A phenylalanine in a loop of the target, a DUF3168 domain-containing protein, meets several side chains of the starting nanobody. Nearby strands add hydrophobic and acidic residues to the site.

Target sequence: MNKLADLSAALDSLEIPWANTAFRNGEEPAPPFICLVAGFSETAYADNSEYVRFMGYDVALYARERDYEREKGIEAALRAAGINYGKAVTFIDAEALVETAYSVAVEED

Starting nanobody: QLQLVESGGGLVQAGGSMRLSCAASRNIDTLTMGWHRQAPGKQRELVAKIRGRFTQYADSVKGRFTISRDNTKNTVYLQMNSLKVEDTAVYYCAAAEFDDGKQYWGQGTQVTVSS

Predicted starting complex, target first:
């Protein structure tokens, strides 16, 4: 099962600035950058009496336009780490940004 | 220790609007804040989450609901517009610490949308 350290190592293998911090308004780095955004835990049961907890994270790439090369790089890094993901693209017109978010789950320590 | 207290729920007619508030007992700058809901007989589901300026929404509420925060008041809001009967649920405020994953939950506030 993958843990946060595996996700962090996958992101470190990229040549894209990334941070696992909350940004206040005006504190974001210039695009392109990646934010690792913590979510809420999920429970998966192995049987009726046991369970494994997962923490959801979003790996969010922010760029001024669709950046297919960086998207391919992120997806390849996640696959090489054995991390399954969902993908969503959102156009944030007010910010002139494209958000490409990869929803992942990692085992809680 | 973090305490979360929801307010603002109640009865509203379909098509109406309502704003939920969640007051936190300490600074929320470094937390992921979220709203979840649970309708009778259904599993709890994430409605919206926010960390800094980054927000995400369940597909069922996109374009209708807006999550926001006021860090000076340690308060998170959920603006709910164009409400549908299907939005009827108990709404829970939640917080997650980034570095150890510890979660905190409010007691919930009932939202009832009548046709």
């Amino acid at each position: 099962m993958n843990k946060l350290a595996d996700l962090s190592a996958a992101l470190d293998s990229l040549e894209i600035p990334w941070a696992n911090t909350a940004f206040r308004n005006g504190e974001e780095p210039a695009p392109p950058f990646i934010c690792l955004v913590a979510g809420f835990s999920e429970t998966a049961y192995a049987d009726n009496s046991e369970y494994v907890r997962f923490m959801g994270y979003d790996v969010a790439l922010y760029a001024r336009e669709r950046d297919y090369e960086r998207e391919k790089g992120i997806e390849a890094a996640l696959r090489a780490a054995g991390i399954n993901y969902g993908k969503a693209v959102t156009f944030i017109d007010a910010e002139a940004l494209v958000e490409t978010a990869y929803s992942v789950a990692v085992e809680e320590d | 220790q973090l305490q979360l207290v929801e307010s603002g729920g109640g009865l509203v007619q379909a098509g109406g609007s309502m704003r939920l508030s969640c007051a936190a007992s300490r600074n929320i700058d470094t937390l992921t804040m979220g709203w979840h809901r649970q309708a009778p007989g259904k599993q709890r589901e994430l409605v919206a989450k926010i960390r800094g300026r980054f927000t995400q929404y369940a597909d069922s509420v996109k374009g209708r609901f807006t999550i926001s925060r006021d860090n000076t008041k340690n308060t998170v809001y959920l603006q709910m517009n164009s409400l549908k009967v299907e939005d009827t649920a108990v709404y829970y405020c939640a917080a997650a610490e980034f570095d150890d994953g510890k979660q905190y939950w409010g007691q919930g506030t009932q939202v009832t949308v009548s046709s």

All structures and binding outcomes here are computational predictions, not measurements. Numbering is sequential along each chain and follows no antibody scheme. Each step mutates the binder, starting from the best design so far.

## Step 1: Q56N/K102R/Q103N

Binder Q56 grazes target D58 and A101, K102 has no stable contact, and Q103 lies against target F40 while hydrogen bonding to the S41 backbone. In this variant, the predicted interaction is strengthened, and all three mutations are carried forward.

N103 keeps both contacts, N56 and R102 make no lasting ones, and binder G101 gains a backbone hydrogen bond to target S41. CDR3 may sit better along this strand.

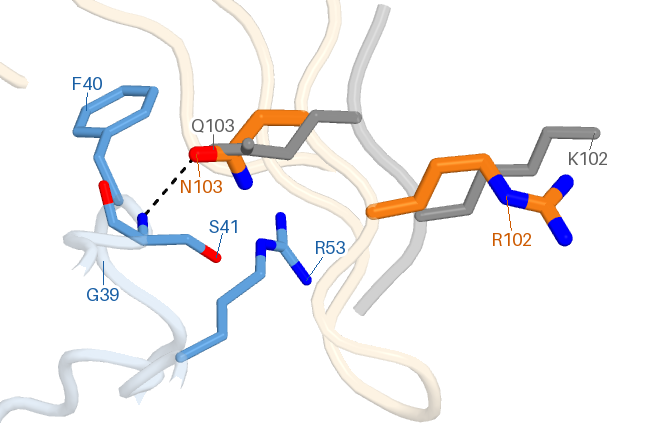
Q103N and K102R (old side chains gray, new orange) beside target G39, F40, S41 and R53 (blue). Only one of the repeated predictions is pictured each time, with dashes for its possible hydrogen bonds; the text counts only contacts that most of the models share.

## Step 2: T30S/G52S

T30 in CDR1 has no regular partner, and G52 in CDR2 brushes target A22. Scoring places the variant about level with the best design so far in predicted binding, and it is not adopted.

Both serines touch target T21 only lightly, and a new hydrogen bond from binder N56 to target E99 brings no evident benefit.

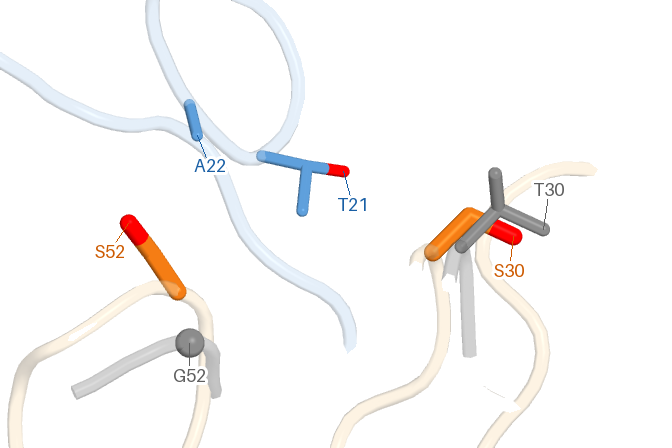
G52S and T30S beside target T21 and A22.

## Step 3: R51A/G52S

In CDR2, R51 rests on target V37 and G52 skims A22. The predicted effect on binding is strongly positive, and both mutations are retained.

A51 and S52 make only light contacts, but binder R53 gains a backbone hydrogen bond to target Y62. Since G52S changed little alongside T30S, a likely explanation is that removing the bulky arginine lets the loop settle.

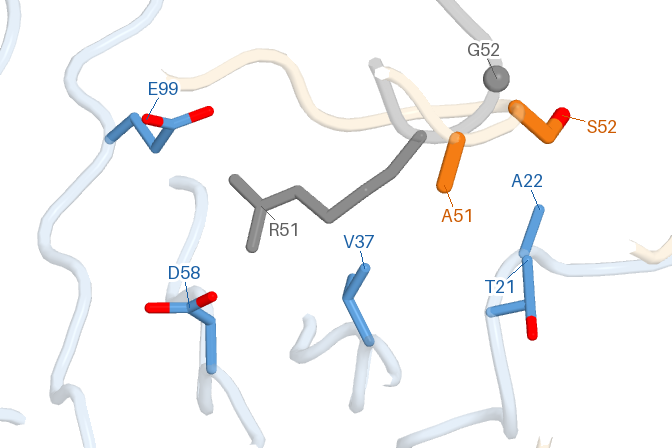
R51A and G52S near target T21, A22, V37, D58 and E99.

## Step 4: A51R/R53D/D99E

Binder R53 forms salt bridges with target E28 and E95 and lies against C35 and Y62, whereas binder A51 and D99 make only glancing contacts. After these mutations, the binder is predicted to bind far more loosely.

The pose shifts. R51 pairs with target E99, but binder D53 and E99 hold no contacts. An aspartate probably suits the two target glutamates poorly, although the restored bulk at position 51 may also contribute.

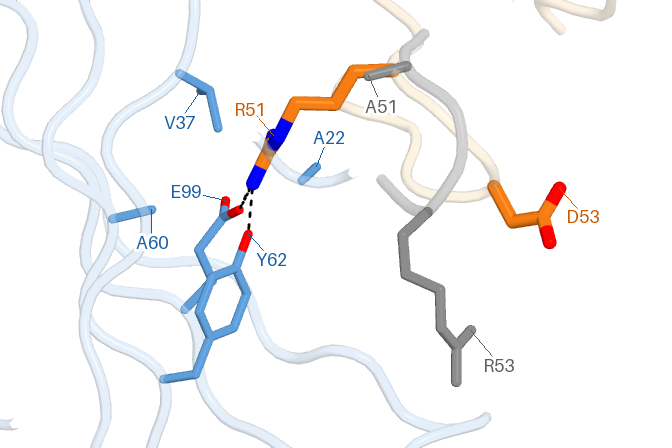
R53D and A51R near target V37, Y62 and E99, with the old binder overlaid on the new pose.

## Step 5: K49P/S52G

K49 in CDR2 contacts target F40 and forms a salt bridge with D58, while binder S52 grazes target T21 and A22. With K49P/S52G in place, modelled engagement is about as good as before, and the best design so far stands.

Proline loses the salt bridge and scarcely reaches F40. That charge pair may be dispensable, or new packing on target V37 and F33 may compensate.

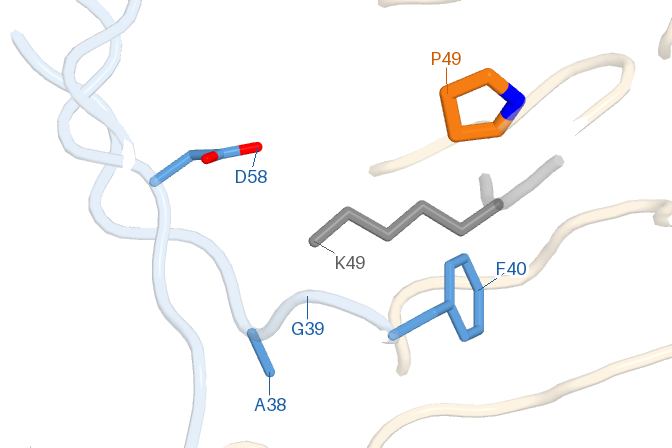
K49P beside target A38, G39, F40 and D58.

## Step 6: R53I/D99G

Binder R53 pairs with target E28 and E95, and binder D99 brushes target L4, M55 and Y57. Our model suggests that the mutations greatly hinder recognition.

I53 packs against target Y62 but cannot form salt bridges. In CDR3, F98 and G101 lose backbone hydrogen bonds to the target. Both the missing charge and a loop made more flexible by glycine are plausible causes.

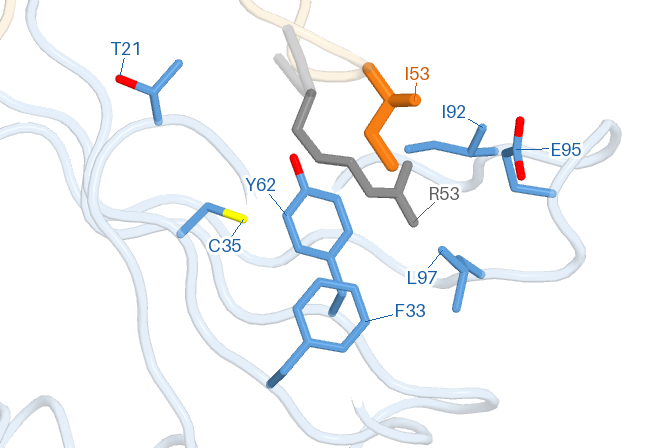
R53I among target F33, C35, Y62, E95 and L97.

## Step 7: F54M/A94L/N103I

F54 in CDR2 covers target V37, D58, A60, E99 and A101. Binder A94 and N103 contact target F40, with N103 also bonding to the S41 backbone. In this variant, the predicted interaction is weakened.

M54 retains only target D58. L94 and I103 still meet F40, but isoleucine cannot replace the side-chain hydrogen bond. Lost aromatic packing and lost polar contact may both matter.

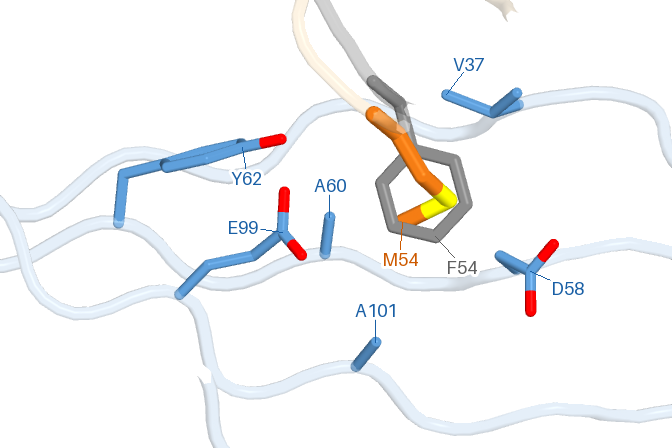
F54M near target V37, D58, A60, E99 and A101.

## Step 8: T32I/A96Y

T32 in CDR1 hydrogen bonds to the backbone of target A38 and, like A96 in CDR3, touches target F40. Scoring puts predicted binding far below that of the best design so far.

Neither new residue packs against F40, and the hydrogen bond disappears. I32 meets target V37 and A38, and Y96 reaches A38 and M55, suggesting that larger groups fit poorly beside F40.

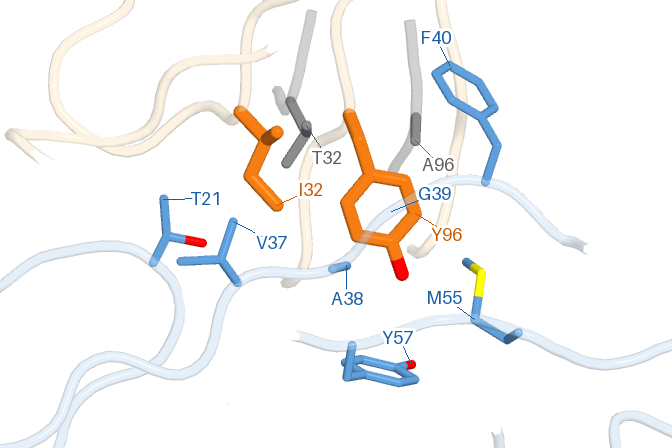
T32I and A96Y beside target V37, A38, F40 and M55.

## Step 9: A94M/A96M

Both CDR3 alanines sit against target F40. The computed effect of two methionines on binding is strongly negative.

M94 keeps that contact, but M96 moves to target A38, G39 and M55, and binder T32 loses F40. Crowding at position 96 would fit this step and the previous one, though neither isolates it.

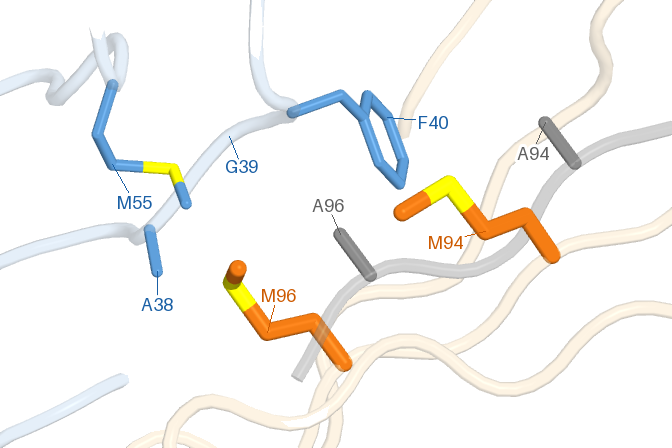
A96M and A94M near target A38, G39, F40 and M55.

## Step 10: F98M/N103S

F98 in CDR3 nestles among target N20, L36 and Y57, with a backbone hydrogen bond to Y57. Binder N103 contacts target F40 and S41. After F98M/N103S, much looser binding is expected.

M98 touches the same patch and more, but lacks the backbone bond. S103 bonds to S41 yet leaves F40. The added contacts apparently cannot make up for the lost ring, backbone bond and F40 packing.

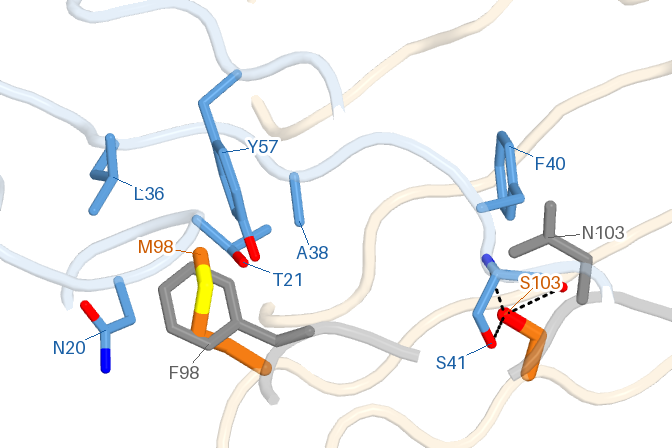
F98M and N103S near target N20, L36, F40, S41 and Y57.

## Step 11: F54M/F98H/N103Q

Binder F54 occupies the patch around target V37 and A60, F98 the one around target L36 and Y57, and N103 adjoins target F40 and S41. With these mutations in place, the target is predicted to be engaged less well.

H98 hydrogen bonds to target N20 and Q103 to S41, but M54 covers less, and the backbone bond to Y57 is gone. Replacing both phenyl rings may cost more than the polar contacts return.

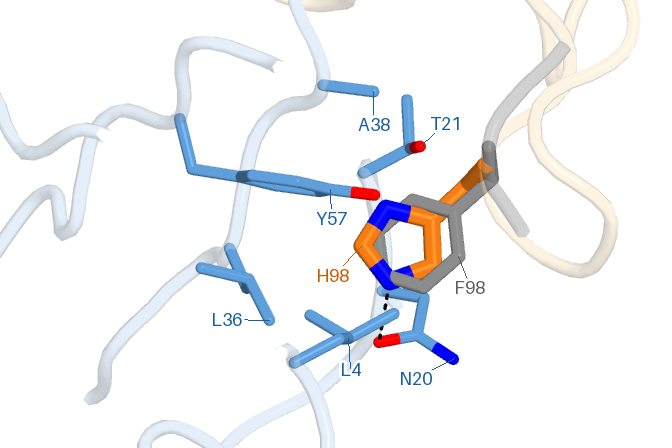
F98H among target N20, L36, A38 and Y57.

## Step 12: A96P/N103D

Binder A96 and N103 both lean on target F40, and N103 bonds to the S41 backbone. Our model suggests that this pair severely impairs recognition.

The new residues keep those contacts, which therefore do not explain the result. Binder T32 does lose F40, and the rigidity of proline or the cost of burying a charged aspartate could contribute.

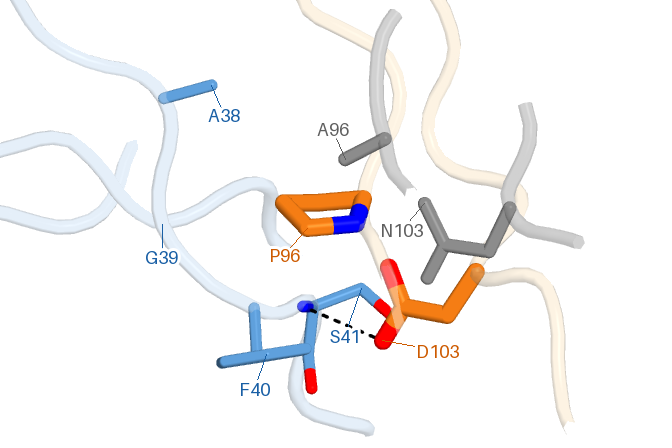
N103D and A96P beside target A38, G39, F40 and S41.

## Step 13: F54W/F98Q

Binder F54 lies over target V37, A60 and their neighbors, and F98 against target N20, L36 and Y57. In the F54W/F98Q variant, the modelled interaction is weakened.

W54 relocates to target F33, Y62, I92 and L97. Q98 makes new hydrogen bonds but stops packing against L36 and Y57, a patch that may prefer a hydrophobic ring. The two effects cannot be separated.

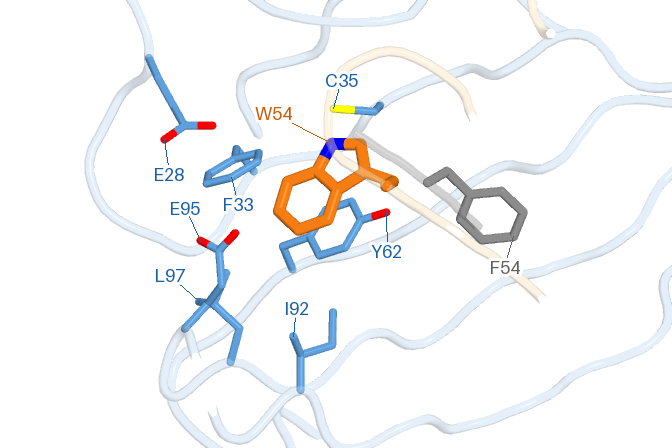
F54W among target F33, Y62, I92 and L97.

## Step 14: L31D/A94R

L31 in CDR1 has no persistent contact, and A94 in CDR3 touches target F40. Scoring places predicted binding above that of the best design so far, and both mutations are carried forward.

D31 also lacks a partner. R94 packs against F40 and hydrogen bonds to its backbone, while binder S52 gains a bond to the target T21 backbone. Arginine's long aliphatic stem and polar tip plausibly suit F40, although D31 could help indirectly.

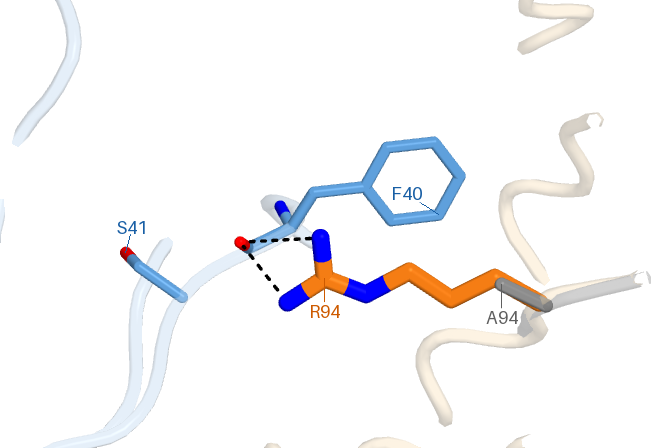
A94R beside target F40 and S41, with the old binder overlaid on the new pose.

## Step 15: T32L/R94L

Binder T32 and R94 hydrogen bond to the target backbone at A38 and F40, respectively, and both pack against F40. The predicted effect on binding is strongly negative.

The leucines still touch F40, but both bonds vanish and the pose shifts. Hydrophobic contact alone appears insufficient to hold this loop in register.

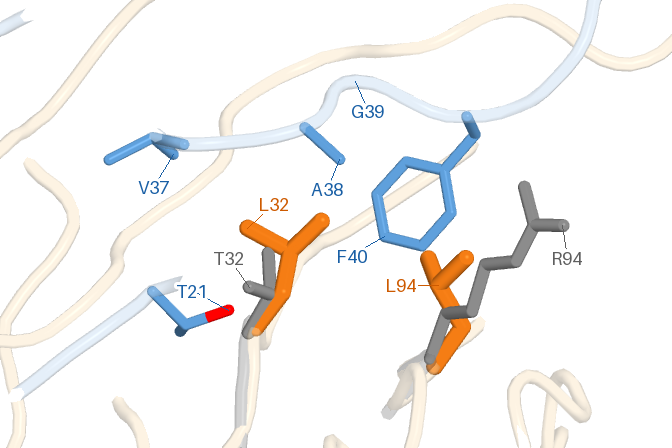
T32L and R94L near target A38, G39 and F40, with the old binder overlaid on the new pose.

## Step 16: S52L/R94A

Binder S52 and R94 bond to the target backbone at T21 and F40, respectively. After S52L/R94A, the binder is expected to hold far more loosely.

L52 only skims target T21 and A22, and A94 keeps just the packing on F40. Losing both polar anchors is the probable cause.

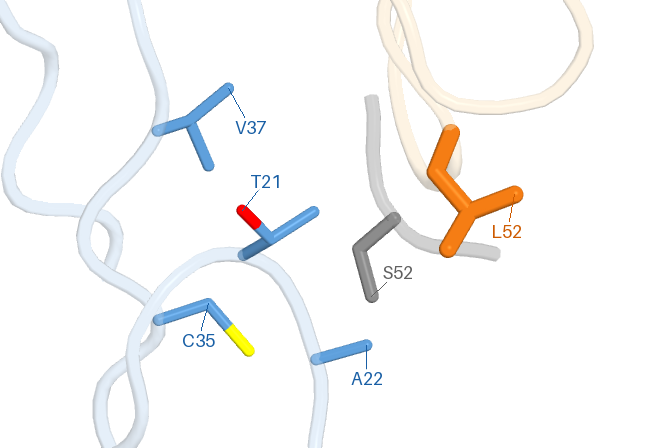
S52L near target T21, A22, C35 and V37.

## Step 17: A51R/R94A

Binder A51 sits on target V37, and R94 holds target F40 through packing and a hydrogen bond. With both starting residues restored, predicted engagement is far worse.

R51 forms salt bridges with target D58 and E99, yet the bonds to the target F40 and T21 backbones are lost. The new charge pairs apparently do not compensate, and arginine's bulk may displace CDR2.

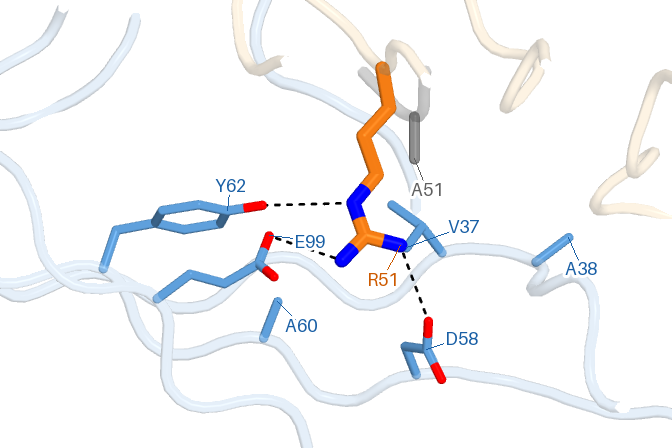
A51R among target V37, D58, Y62 and E99.

## Step 18: R94K/G101L

Binder R94 bonds to the target F40 backbone, and G101 lightly touches target S41, E42, R53, M55 and Y57. Our model suggests that these mutations greatly hinder recognition.

K94 packs against F40 without the hydrogen bond, and L101 presses on target S41, M55 and E108. Positive charge alone may not substitute for arginine, or leucine may distort a loop that needs glycine.

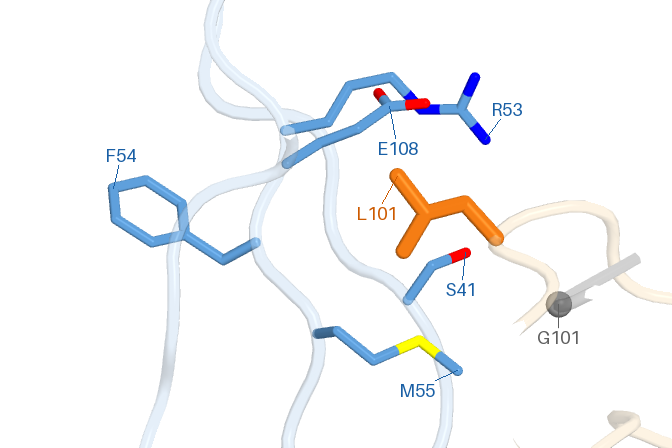
G101L near target S41, M55 and E108, with the old binder overlaid on the new pose.

## The final design

The best design overall comes from step 14 and carries L31D/R51A/G52S/Q56N/A94R/K102R/Q103N. It is predicted to bind far better than the starting nanobody, and its interface is modelled with confidence.

Final sequence: QLQLVESGGGLVQAGGSMRLSCAASRNIDTDTMGWHRQAPGKQRELVAKIASRFTNYADSVKGRFTISRDNTKNTVYLQMNSLKVEDTAVYYCRAAEFDDGRNYWGQGTQVTVSS

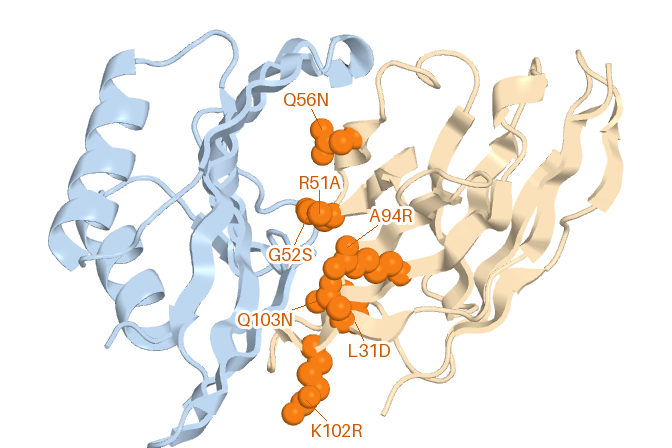
The final complex, with the target pale blue, the binder pale orange and side chains that differ from the start as orange spheres.

## What the target favors

Because every step combines mutations, preferences at single positions are inferences. Around target F40, the predictions favor packing combined with hydrogen bonding: threonine at binder position 32, arginine at 94 and asparagine at 103, with a small alanine at 96. Framework H36 and L46 complete the packing.

In CDR2, they favor a small residue at 51, serine at 52 to reach the target T21 backbone, and arginine at 53 to pair with target E28 and E95. Phenylalanine is preferred at binder positions 54 and 98, against the patches around target Y62 and Y57. The salt bridge from binder K49 appears less important.

The predictions argue against bulk at 51 or 96, removing the positive charge at 53, replacing either phenylalanine, and trading the hydrogen-bonding side chains at 32, 94 or 103 for purely hydrophobic ones.